Fitting an antibody to the helices and loops of a carrier domain

A surface that mixes exposed hydrocarbon with charged groups poses a chemical problem: a binder gains by covering the nonpolar side chains, but pays for stripping water from the charges beside them. The site considered here, on a carrier domain-containing protein from Streptomycetaceae, presented leucine, isoleucine and valine among glutamates, arginines and neutral polar residues. The binder was an antibody Fv, numbered here sequentially along each chain.

Target sequence: MTEDEIRAAVREVALEILELEPEELADEADLEDLGGDSIMRLELVSALQQRLGVRYTVDDEVRINSVKSAVEITQNVLAS

Starting antibody: VH: QVQLVQSGAEVKKPGASVKVSCKASGYTYSRYEMHWVRQAPGQGLEWIGKIEAEDGDTHFNQKFEDRATLTVDRSTSTVYMELSSLRSEDTAVYYCAKQIRDVLLYWGQGTTVTVSS VL: DIQMTQSPSSLSASVGDRVTITCRTSGNINGWLAWYQQKPGKAPKLLIYNAANLLDAVPSRFSGSGSGTDYTLTISSLQPEDFATYYCQHLDWYSVTFGGGTKVEIK

Folding the sequences together gives this model.
Amino acid sequence: MTEDEIRAAVREVALEILELEPEELADEADLEDLGGDSIMRLELVSALQQRLGVRYTVDDEVRINSVKSAVEITQNVLAS
Amino acid sequence: QVQLVQSGAEVKKPGASVKVSCKASGYTYSRYEMHWVRQAPGQGLEWIGKIEAEDGDTHFNQKFEDRATLTVDRSTSTVYMELSSLRSEDTAVYYCAKQIRDVLLYWGQGTTVTVSS
Amino acid sequence: DIQMTQSPSSLSASVGDRVTITCRTSGNINGWLAWYQQKPGKAPKLLIYNAANLLDAVPSRFSGSGSGTDYTLTISSLQPEDFATYYCQHLDWYSVTFGGGTKVEIK
Repeated sequence: MTEDEIRAAVREVALEILELEPEELADEADLEDLGGDSIMRLELVSALQQRLGVRYTVDDEVRINSVKSAVEITQNVLAS
Repeated sequence: QVQLVQSGAEVKKPGASVKVSCKASGYTYSRYEMHWVRQAPGQGLEWIGKIEAEDGDTHFNQKFEDRATLTVDRSTSTVYMELSSLRSEDTAVYYCAKQIRDVLLYWGQGTTVTVSS
Repeated sequence: DIQMTQSPSSLSASVGDRVTITCRTSGNINGWLAWYQQKPGKAPKLLIYNAANLLDAVPSRFSGSGSGTDYTLTISSLQPEDFATYYCQHLDWYSVTFGGGTKVEIK
């Protein structure tokens, strides 16, 4: 998958789970600042795994804090 | 927002079967796995098995594999657990629990099943 | 086939005490461990996931630590509402394993 395809998928999932409009979700924004509590973060990571067909480690999950970091971590997982 | 509502208490005789339902409501992203966990009086949590809600694939604790059946009705978002050949030691509270990542995040209220002669 | 040994099975402690509960696994689970609290008559409630990640709604007196095969739940200053049974849990591809539970009694 390309970076743009990964970003589109990550944004689709995040918008749905956080119940945001597209303009409310900047790629660099901290998801906690957008209303992403610990439960929504668990839901987000779970949904990303299913949507992208990847498996995140514990360390990967801790580092997913924004659309941008989710894209970066997913690229690393897909490259390994 | 996610809510799991289970069917009511059951009283059964040894040798009978019981079928417990678990209806999911609220937000649910695409695919999820529903687990069944039981707890005998004064005892710990015991995993029975799980079902994938989308395709009905199941996995069981070997202890229950011969007696437990898990099914899903996707149109009503309801999962069923059936336990056959009941014994007194099957007396327990039965919980459904929805898996998110590697944890059981949402739990039903529990269904008490009493097996007595 | 991960086996989980939780200790102690029960303990009594006073309000304000520091309580420590351990969970030992038969193989390395790489931090894939959760802690649950269960009060009588209620379903278990998730407190900690990934060994150390505290849910936002859980009081900060709860903490988790550990790696490999040894994991710990700590309550830094026990409160009356912490009377409950605590379970560790590991989930892999095909199965779920719970520890045997630790009953915490306030006295």

Every structure and binding outcome below came from computation, not experiment.

In the starting model, the third heavy-chain loop lay against a target helix. Heavy-chain Ile100 touched target Leu42 and Glu43, while heavy-chain Arg101 stretched across target Leu42, Val45 and Ser46 and formed a salt bridge with Glu61. The light chain added contacts with target Ser38, Arg55 and Val58. This design served as the current lead until a step improved on it.

The first step introduced heavy-chain I100V/D102Y and light-chain N53S, and the predicted affinity improved. Heavy-chain Val100 kept the isoleucine's contacts with target Leu42 and Glu43. Heavy-chain Tyr102 grazed target Gln49 and Arg55, where the aspartate had found no lasting partner, and light-chain position 53 stayed out of contact. These small differences did not clearly explain the gain. All three substitutions were carried forward.

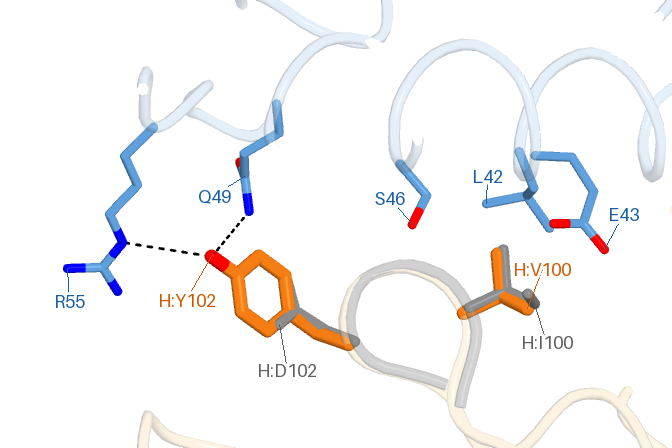
Heavy-chain I100V/D102Y near target Leu42, Glu43, Gln49 and Arg55, with old side chains gray, new ones orange and target residues blue. In every panel, a dashed line is a polar contact in that particular model; the text goes by what most predictions agree on, which may be fewer bonds.

In terms of predicted binding, heavy-chain R31Y/Y106M with light-chain N30G was a setback from the current lead. Heavy-chain Tyr31 kept the arginine's contact with target Gln50 and added Arg51, while light-chain Gly30 gave up a faint touch on target Val58. Heavy-chain Met106 rested against target Glu43 without the tyrosine's hydrogen bond. Losing that bond may have contributed, although heavy-chain Lys98 gained a salt bridge to the same glutamate. The set was dropped.

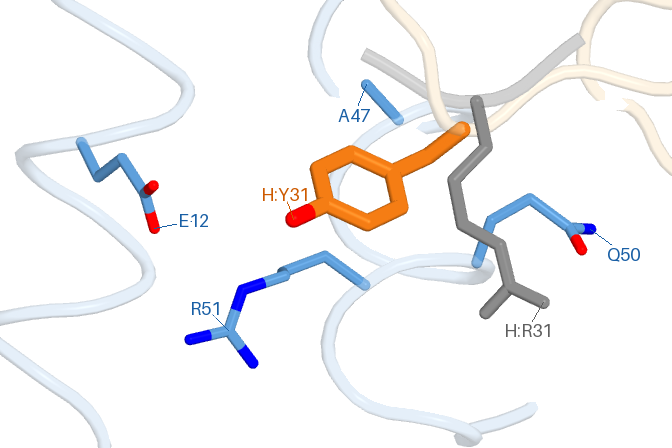
Heavy-chain R31Y near target Glu12, Ala47, Gln50 and Arg51, with the old binder laid onto the new pose.

Following light-chain N30D, the antibody was predicted to bind about as strongly as before. Asparagine and aspartate both only brushed target Val58, so the added charge apparently had little to act on. The current lead stood.

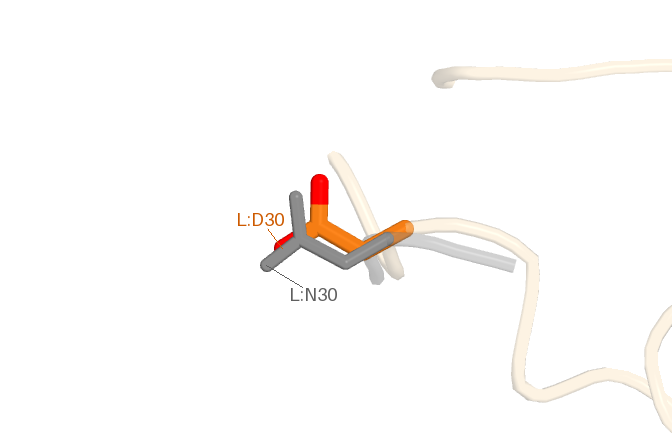
Light-chain N30D, with no target residue near enough to be drawn.

Under heavy-chain S30T, the computed affinity hardly moved. The serine had hydrogen-bonded to target Gln50, whereas the threonine leaned on target Ser46. One small contact seemed to offset the other, and serine was retained.

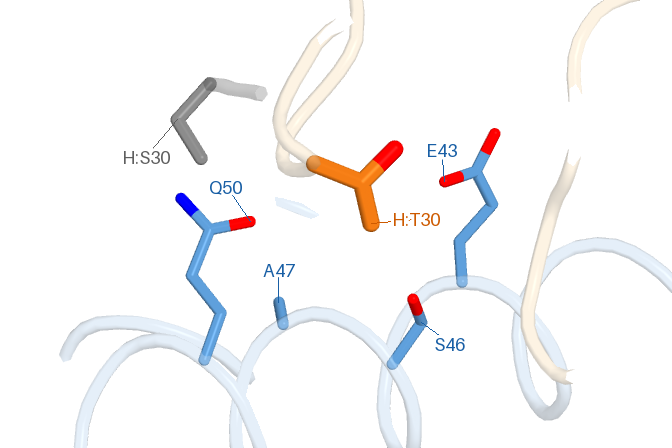
Heavy-chain S30T near target Glu43, Ser46, Ala47 and Gln50, with the old binder superimposed on the new pose.

Once heavy-chain Y29T/L105F/Y106F was introduced, the modelled interaction weakened sharply. In the current lead, heavy-chain Tyr29 covered target Val13, Glu16 and Ala47, heavy-chain Leu105 touched target Ile39, and heavy-chain Tyr106 hydrogen-bonded to target Glu43. The variant could not be placed reliably on the target, so its contacts were unknown. Removing a ring, enlarging a packed side chain and deleting a hydroxyl were all plausible costs, and none of the changes was kept.

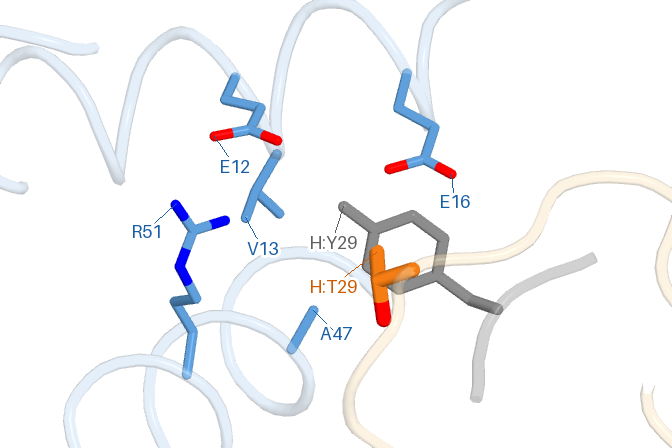
Heavy-chain Y29T, shown with target Val13, Glu16, Ala47 and Arg51.

The predicted outcome of heavy-chain M34I with light-chain W32Y/W93D was a more stable complex. Light-chain Trp93 had lain against target Arg55, and the aspartate now met that positive charge with a salt bridge. Light-chain Trp32 had covered target Thr57 and Val58; the tyrosine stayed on Val58 and hydrogen-bonded to the target backbone at Tyr56 and Val58. Heavy-chain position 34 remained out of contact, while the backbone of heavy-chain Arg101 gained a bond to target Ser46. Better polar pairing was a reasonable explanation, though no single substitution could be credited. All three entered the current lead.

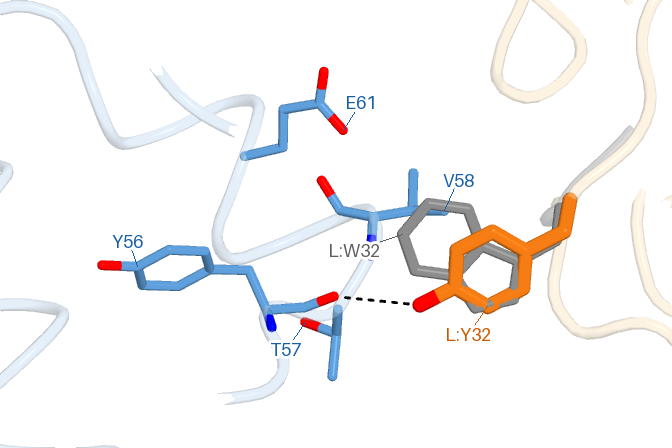
Light-chain W32Y beside target Tyr56, Thr57, Val58 and Glu61.

Introduced on its own, heavy-chain R101Y gave a greatly improved predicted affinity. The arginine had looked well supplied with partners, forming a salt bridge to target Glu61 and hydrogen bonds to target Gln49 and the Tyr56 backbone. The tyrosine gave these up and lay across target Leu42, Val45 and Gln49, keeping the backbone bond to Ser46. Light-chain Tyr49 replaced light-chain Asn50 as a hydrogen-bond partner of target Glu61, and heavy-chain Tyr102 settled against target Arg55.

A likely reading was that a rigid aromatic ring suited the leucine and valine patch better than a flexible, charged chain. A salt bridge must repay the cost of taking two charges out of water, so its net value can be small. This variant became the current lead.

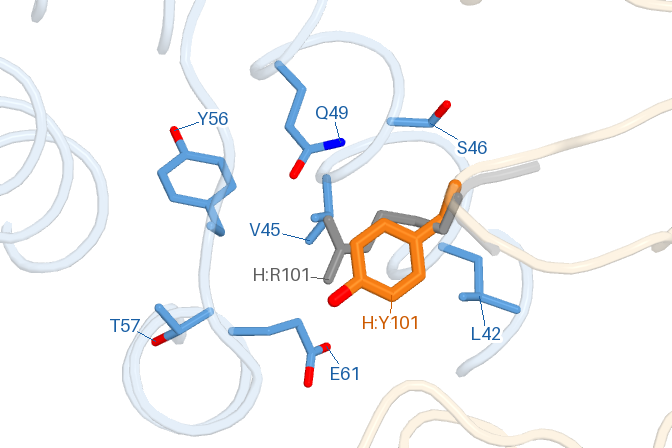
Heavy-chain R101Y among target Leu42, Val45, Ser46, Gln49, Tyr56 and Glu61.

For predicted binding, heavy-chain Y101H with light-chain Y49K/L55H was a long way backward from the current lead. Heavy-chain Tyr101 and light-chain Tyr49 had both covered target Leu42, and light-chain Leu55 had touched target Ser38. No trustworthy arrangement of the new complex emerged. Placing more polar side chains around a nonpolar patch may have undermined the center of the interface, and the variant was discarded.

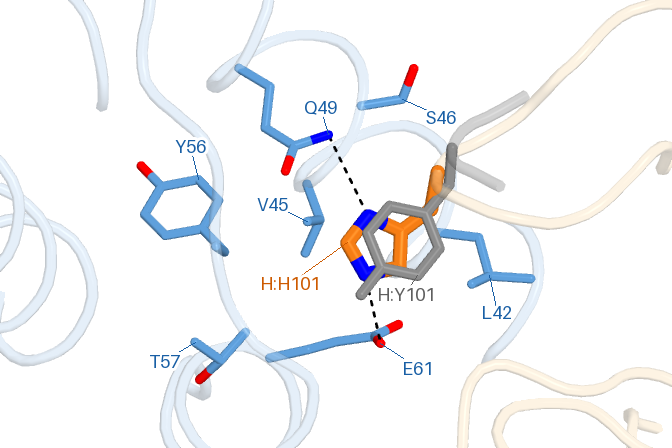
Heavy-chain Y101H, shown with target Leu42, Val45, Ser46 and Gln49.

After heavy-chain Y27K/R31V/Y102D, the antibody was expected to bind about as well as before. Heavy-chain Lys27 exchanged the tyrosine's contacts with target Glu16 for a salt bridge to Glu19. Heavy-chain Val31 held target Gln50 as the arginine had, partly through its backbone. Heavy-chain Asp102 lost the tyrosine's bond to target Gln49 but paired with Arg55, while light-chain Asp93 lost its own bridge to that arginine. The target charge had in effect changed partners, and the current lead was kept.

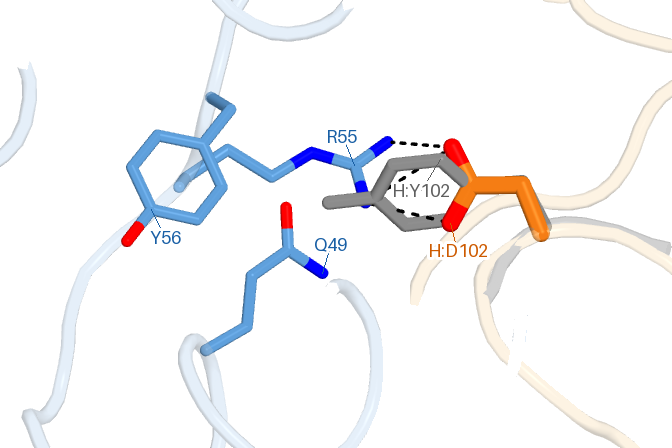
Heavy-chain Y102D beside target Gln49, Arg55 and Tyr56.

Under heavy-chain T28A with light-chain G31M/N50Q, the computed affinity moved downward. Locally little changed: the first two positions lost marginal contacts, and light-chain Gln50 touched target Val58 as the asparagine had. Elsewhere, heavy-chain Tyr29, Tyr101 and Leu105 lost their packing against target Ile17, Gln49 and Ile39, respectively. New contacts with target Glu43 and Glu61 apparently did not make up for this looser fit, and the substitutions were set aside.

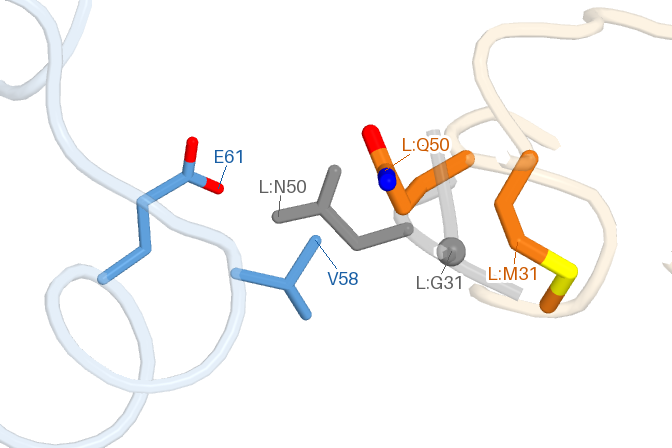
Light-chain G31M/N50Q near target Val58 and Glu61.

Once heavy-chain Y101V/Y102L and light-chain D56L were in place, the predicted interaction weakened greatly. Heavy-chain Val101 still reached target Leu42 and Val45, but lacked the tyrosine's contact with Gln49 and backbone bond to Ser46. Heavy-chain Leu102 lost the bond to target Gln49 and scarcely reached Arg55. Light-chain Leu56 touched target Asp37 but had no side-chain acceptor for the Ser38 backbone, and light-chain Tyr49 let go of target Glu61. The result suggested that hydrophobicity alone was insufficient here, and that size and shape also mattered. The current lead remained.

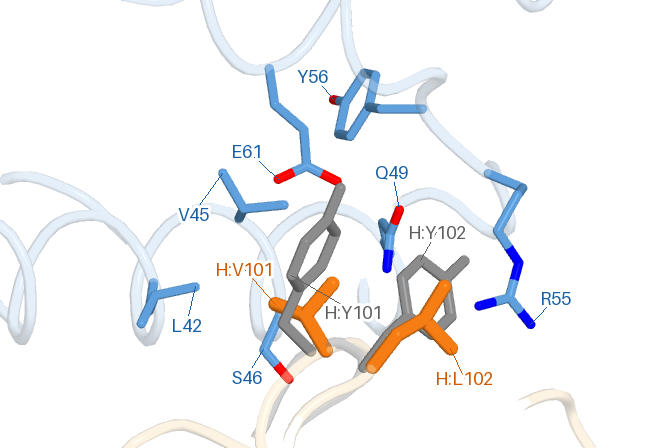
Heavy-chain Y101V/Y102L near target Leu42, Val45, Ser46, Gln49 and Arg55.

The computed effect of heavy-chain E52D/V100I/Y101R was to destabilize the complex severely. Heavy-chain position 52 made no lasting contact, and heavy-chain Ile100 touched the same residues as the valine. Heavy-chain Arg101 recovered its salt bridge to target Glu61 and its side-chain hydrogen bonds, but neighboring heavy-chain Tyr102 lost hold of target Gln49 and Arg55. Although three residues changed, the result agreed with the earlier single substitution favoring tyrosine over arginine. The set was not adopted.

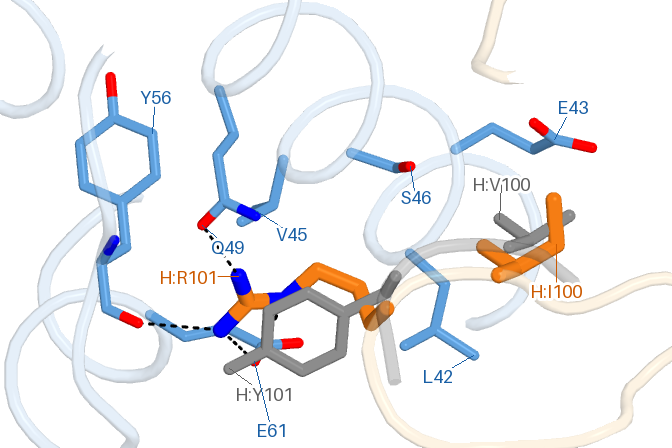
Heavy-chain V100I/Y101R among target Leu42, Glu43, Val45, Gln49 and Glu61.

Introduced together, heavy-chain L105P/Y106F and light-chain N30K compromised the predicted affinity. Heavy-chain Leu105 had spanned target Ile39 and Leu42, whereas proline reached only Ile39. Heavy-chain Phe106 also touched target Ile39, but had no hydroxyl to offer Glu43. Light-chain position 30 remained marginal. Heavy-chain Tyr101 and Tyr102 each lost some packing, and light-chain Asp56, despite an extra bond to target Ser38, came near the like charge of target Glu32. Any of these losses or strains could have contributed, and the variant was dropped.

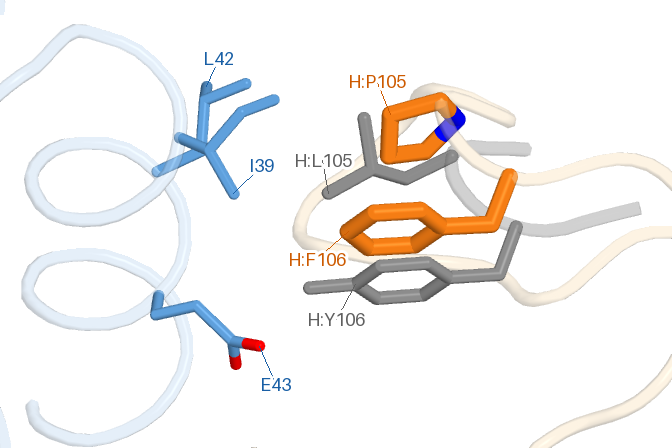
Heavy-chain L105P/Y106F beside target Ile39, Leu42 and Glu43.

In terms of modelled binding, heavy-chain R31G with light-chain N30D/Y32W was neither a gain nor a loss. Heavy-chain Gly31 lost the packing against target Gln50 but kept the backbone hydrogen bond, which needs no side chain. Light-chain Trp32 held target Thr57 while giving up Val58 and the bond to the Tyr56 backbone, so that bond seemed dispensable. Light-chain position 30 still only skimmed the target, and the current lead was unchanged.

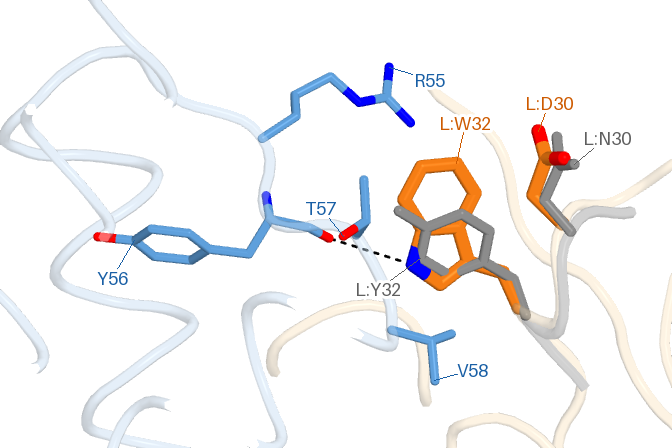
Light-chain N30D/Y32W near target Arg55, Tyr56, Thr57 and Val58.

Following light-chain D56N, predicted binding was about as strong as before. The asparagine preserved the aspartate's contacts with target Ser38 and added a further hydrogen bond to it. The position therefore appeared not to require a negative charge, though with no gain the aspartate stayed.

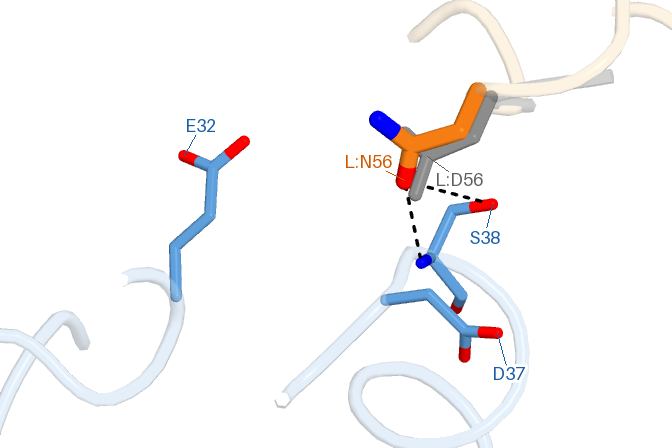
Light-chain D56N beside target Glu32, Asp37 and Ser38.

Under heavy-chain R31N with light-chain N30L/Y32M, the expected affinity stayed level. Heavy-chain Asn31 engaged target Gln50 as the arginine had, and light-chain Leu30 remained at the fringe. Of the tyrosine's contacts, light-chain Met32 kept only target Val58. Heavy-chain Tyr102 lost its contacts, while light-chain Asn50 regained a bond to target Glu61. This edge of the interface seemed forgiving, and the current lead stood.

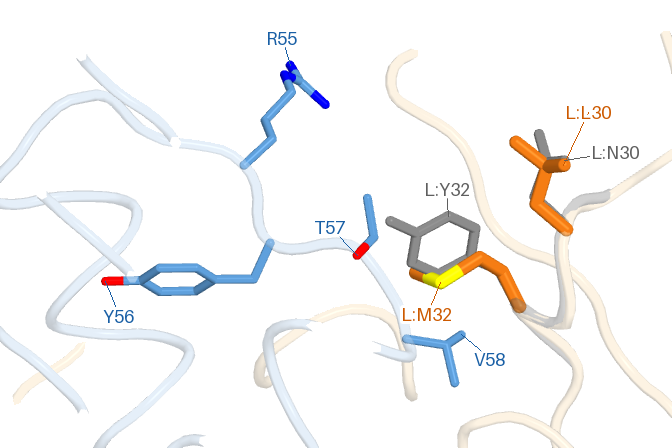
Light-chain N30L/Y32M near target Arg55, Tyr56, Thr57 and Val58.

Once heavy-chain Y27A/Y102F and light-chain Y32H were introduced, the modelled interaction persisted essentially unaltered. Heavy-chain Ala27 no longer reached target Glu16. Heavy-chain Phe102 lay against target Gln49 and Arg55, and light-chain His32 against target Thr57 and Val58. Each replaced tyrosine had made a hydrogen bond that was now absent, suggesting that those bonds were worth little more than bonds to water. Nothing was carried forward.

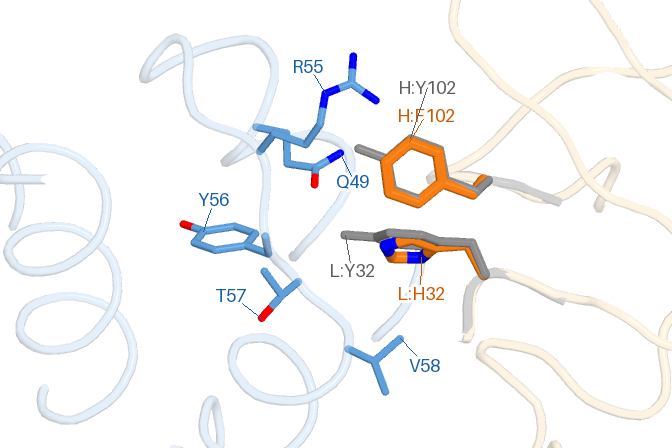
Light-chain Y32H and heavy-chain Y102F near target Gln49, Arg55, Thr57 and Val58.

Heavy-chain R31D/D57E with light-chain Y32W left the predicted stability of the complex about unchanged. Even with its charge reversed, heavy-chain position 31 kept its contacts with target Gln50. Heavy-chain position 57 stayed clear of the target, and light-chain Trp32 again retained only target Thr57. Minor contacts shifted elsewhere with no evident net effect, and the current lead was retained.

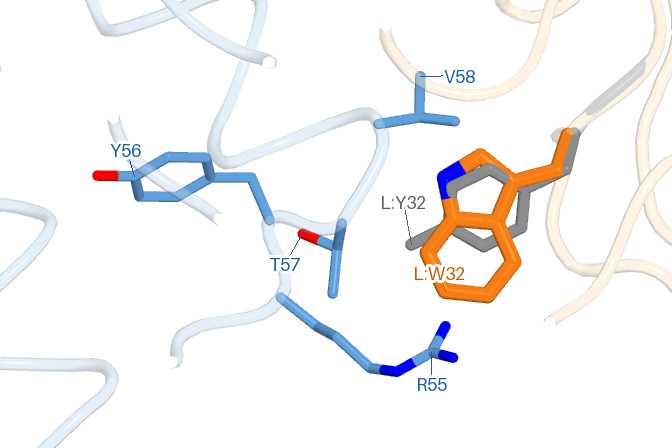
Light-chain Y32W beside target Arg55, Tyr56, Thr57 and Val58.

The best design overall came from the seventh step and carried heavy-chain M34I/I100V/R101Y/D102Y and light-chain W32Y/N53S/W93D. It was predicted to bind far better than the starting antibody, and its interface was modelled with confidence.

Final antibody: VH: QVQLVQSGAEVKKPGASVKVSCKASGYTYSRYEIHWVRQAPGQGLEWIGKIEAEDGDTHFNQKFEDRATLTVDRSTSTVYMELSSLRSEDTAVYYCAKQVYYVLLYWGQGTTVTVSS VL: DIQMTQSPSSLSASVGDRVTITCRTSGNINGYLAWYQQKPGKAPKLLIYNAASLLDAVPSRFSGSGSGTDYTLTISSLQPEDFATYYCQHLDDYSVTFGGGTKVEIK

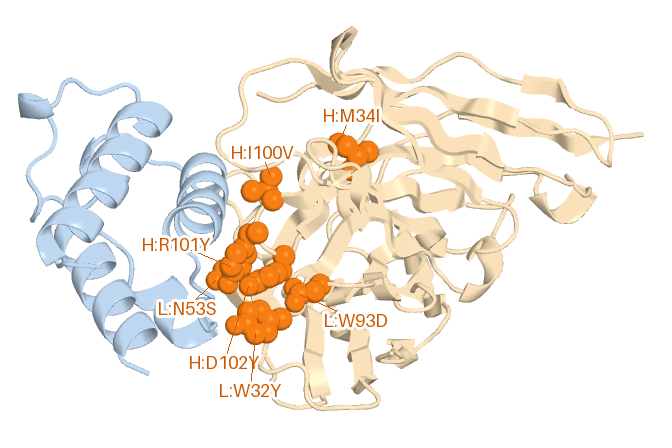
The whole final complex, with the target pale blue, the binder pale orange and side chains that differ from the start as orange spheres.

Above all, the predictions favored tyrosine at heavy-chain position 101, lying over target Leu42, Val45 and Gln49. This was the only gain traced to a single substitution. Around it they favored nonpolar cover for target Leu42 and Ile39 from heavy-chain Val100 and Leu105, with heavy-chain Tyr29 against target Glu16 and Ile17. Target Glu43 and Glu61 appeared well served by neutral hydrogen-bond donors, heavy-chain Tyr106 and light-chain Tyr49. The favored arrangement also gave target Arg55 an acidic partner, light-chain Asp93, and target Ser38 an aspartate or asparagine at light-chain position 56. These supporting preferences were less certain, since most came from grouped substitutions.

Heavy-chain positions 27, 31 and 102 and light-chain positions 30 and 32 accepted varied side chains at little predicted cost. The predictions argued against combinations that put arginine, histidine or valine at heavy-chain position 101, removed the hydroxyl at heavy-chain position 106, or loosened the packing around the target's nonpolar patch, even when a new salt bridge came in exchange.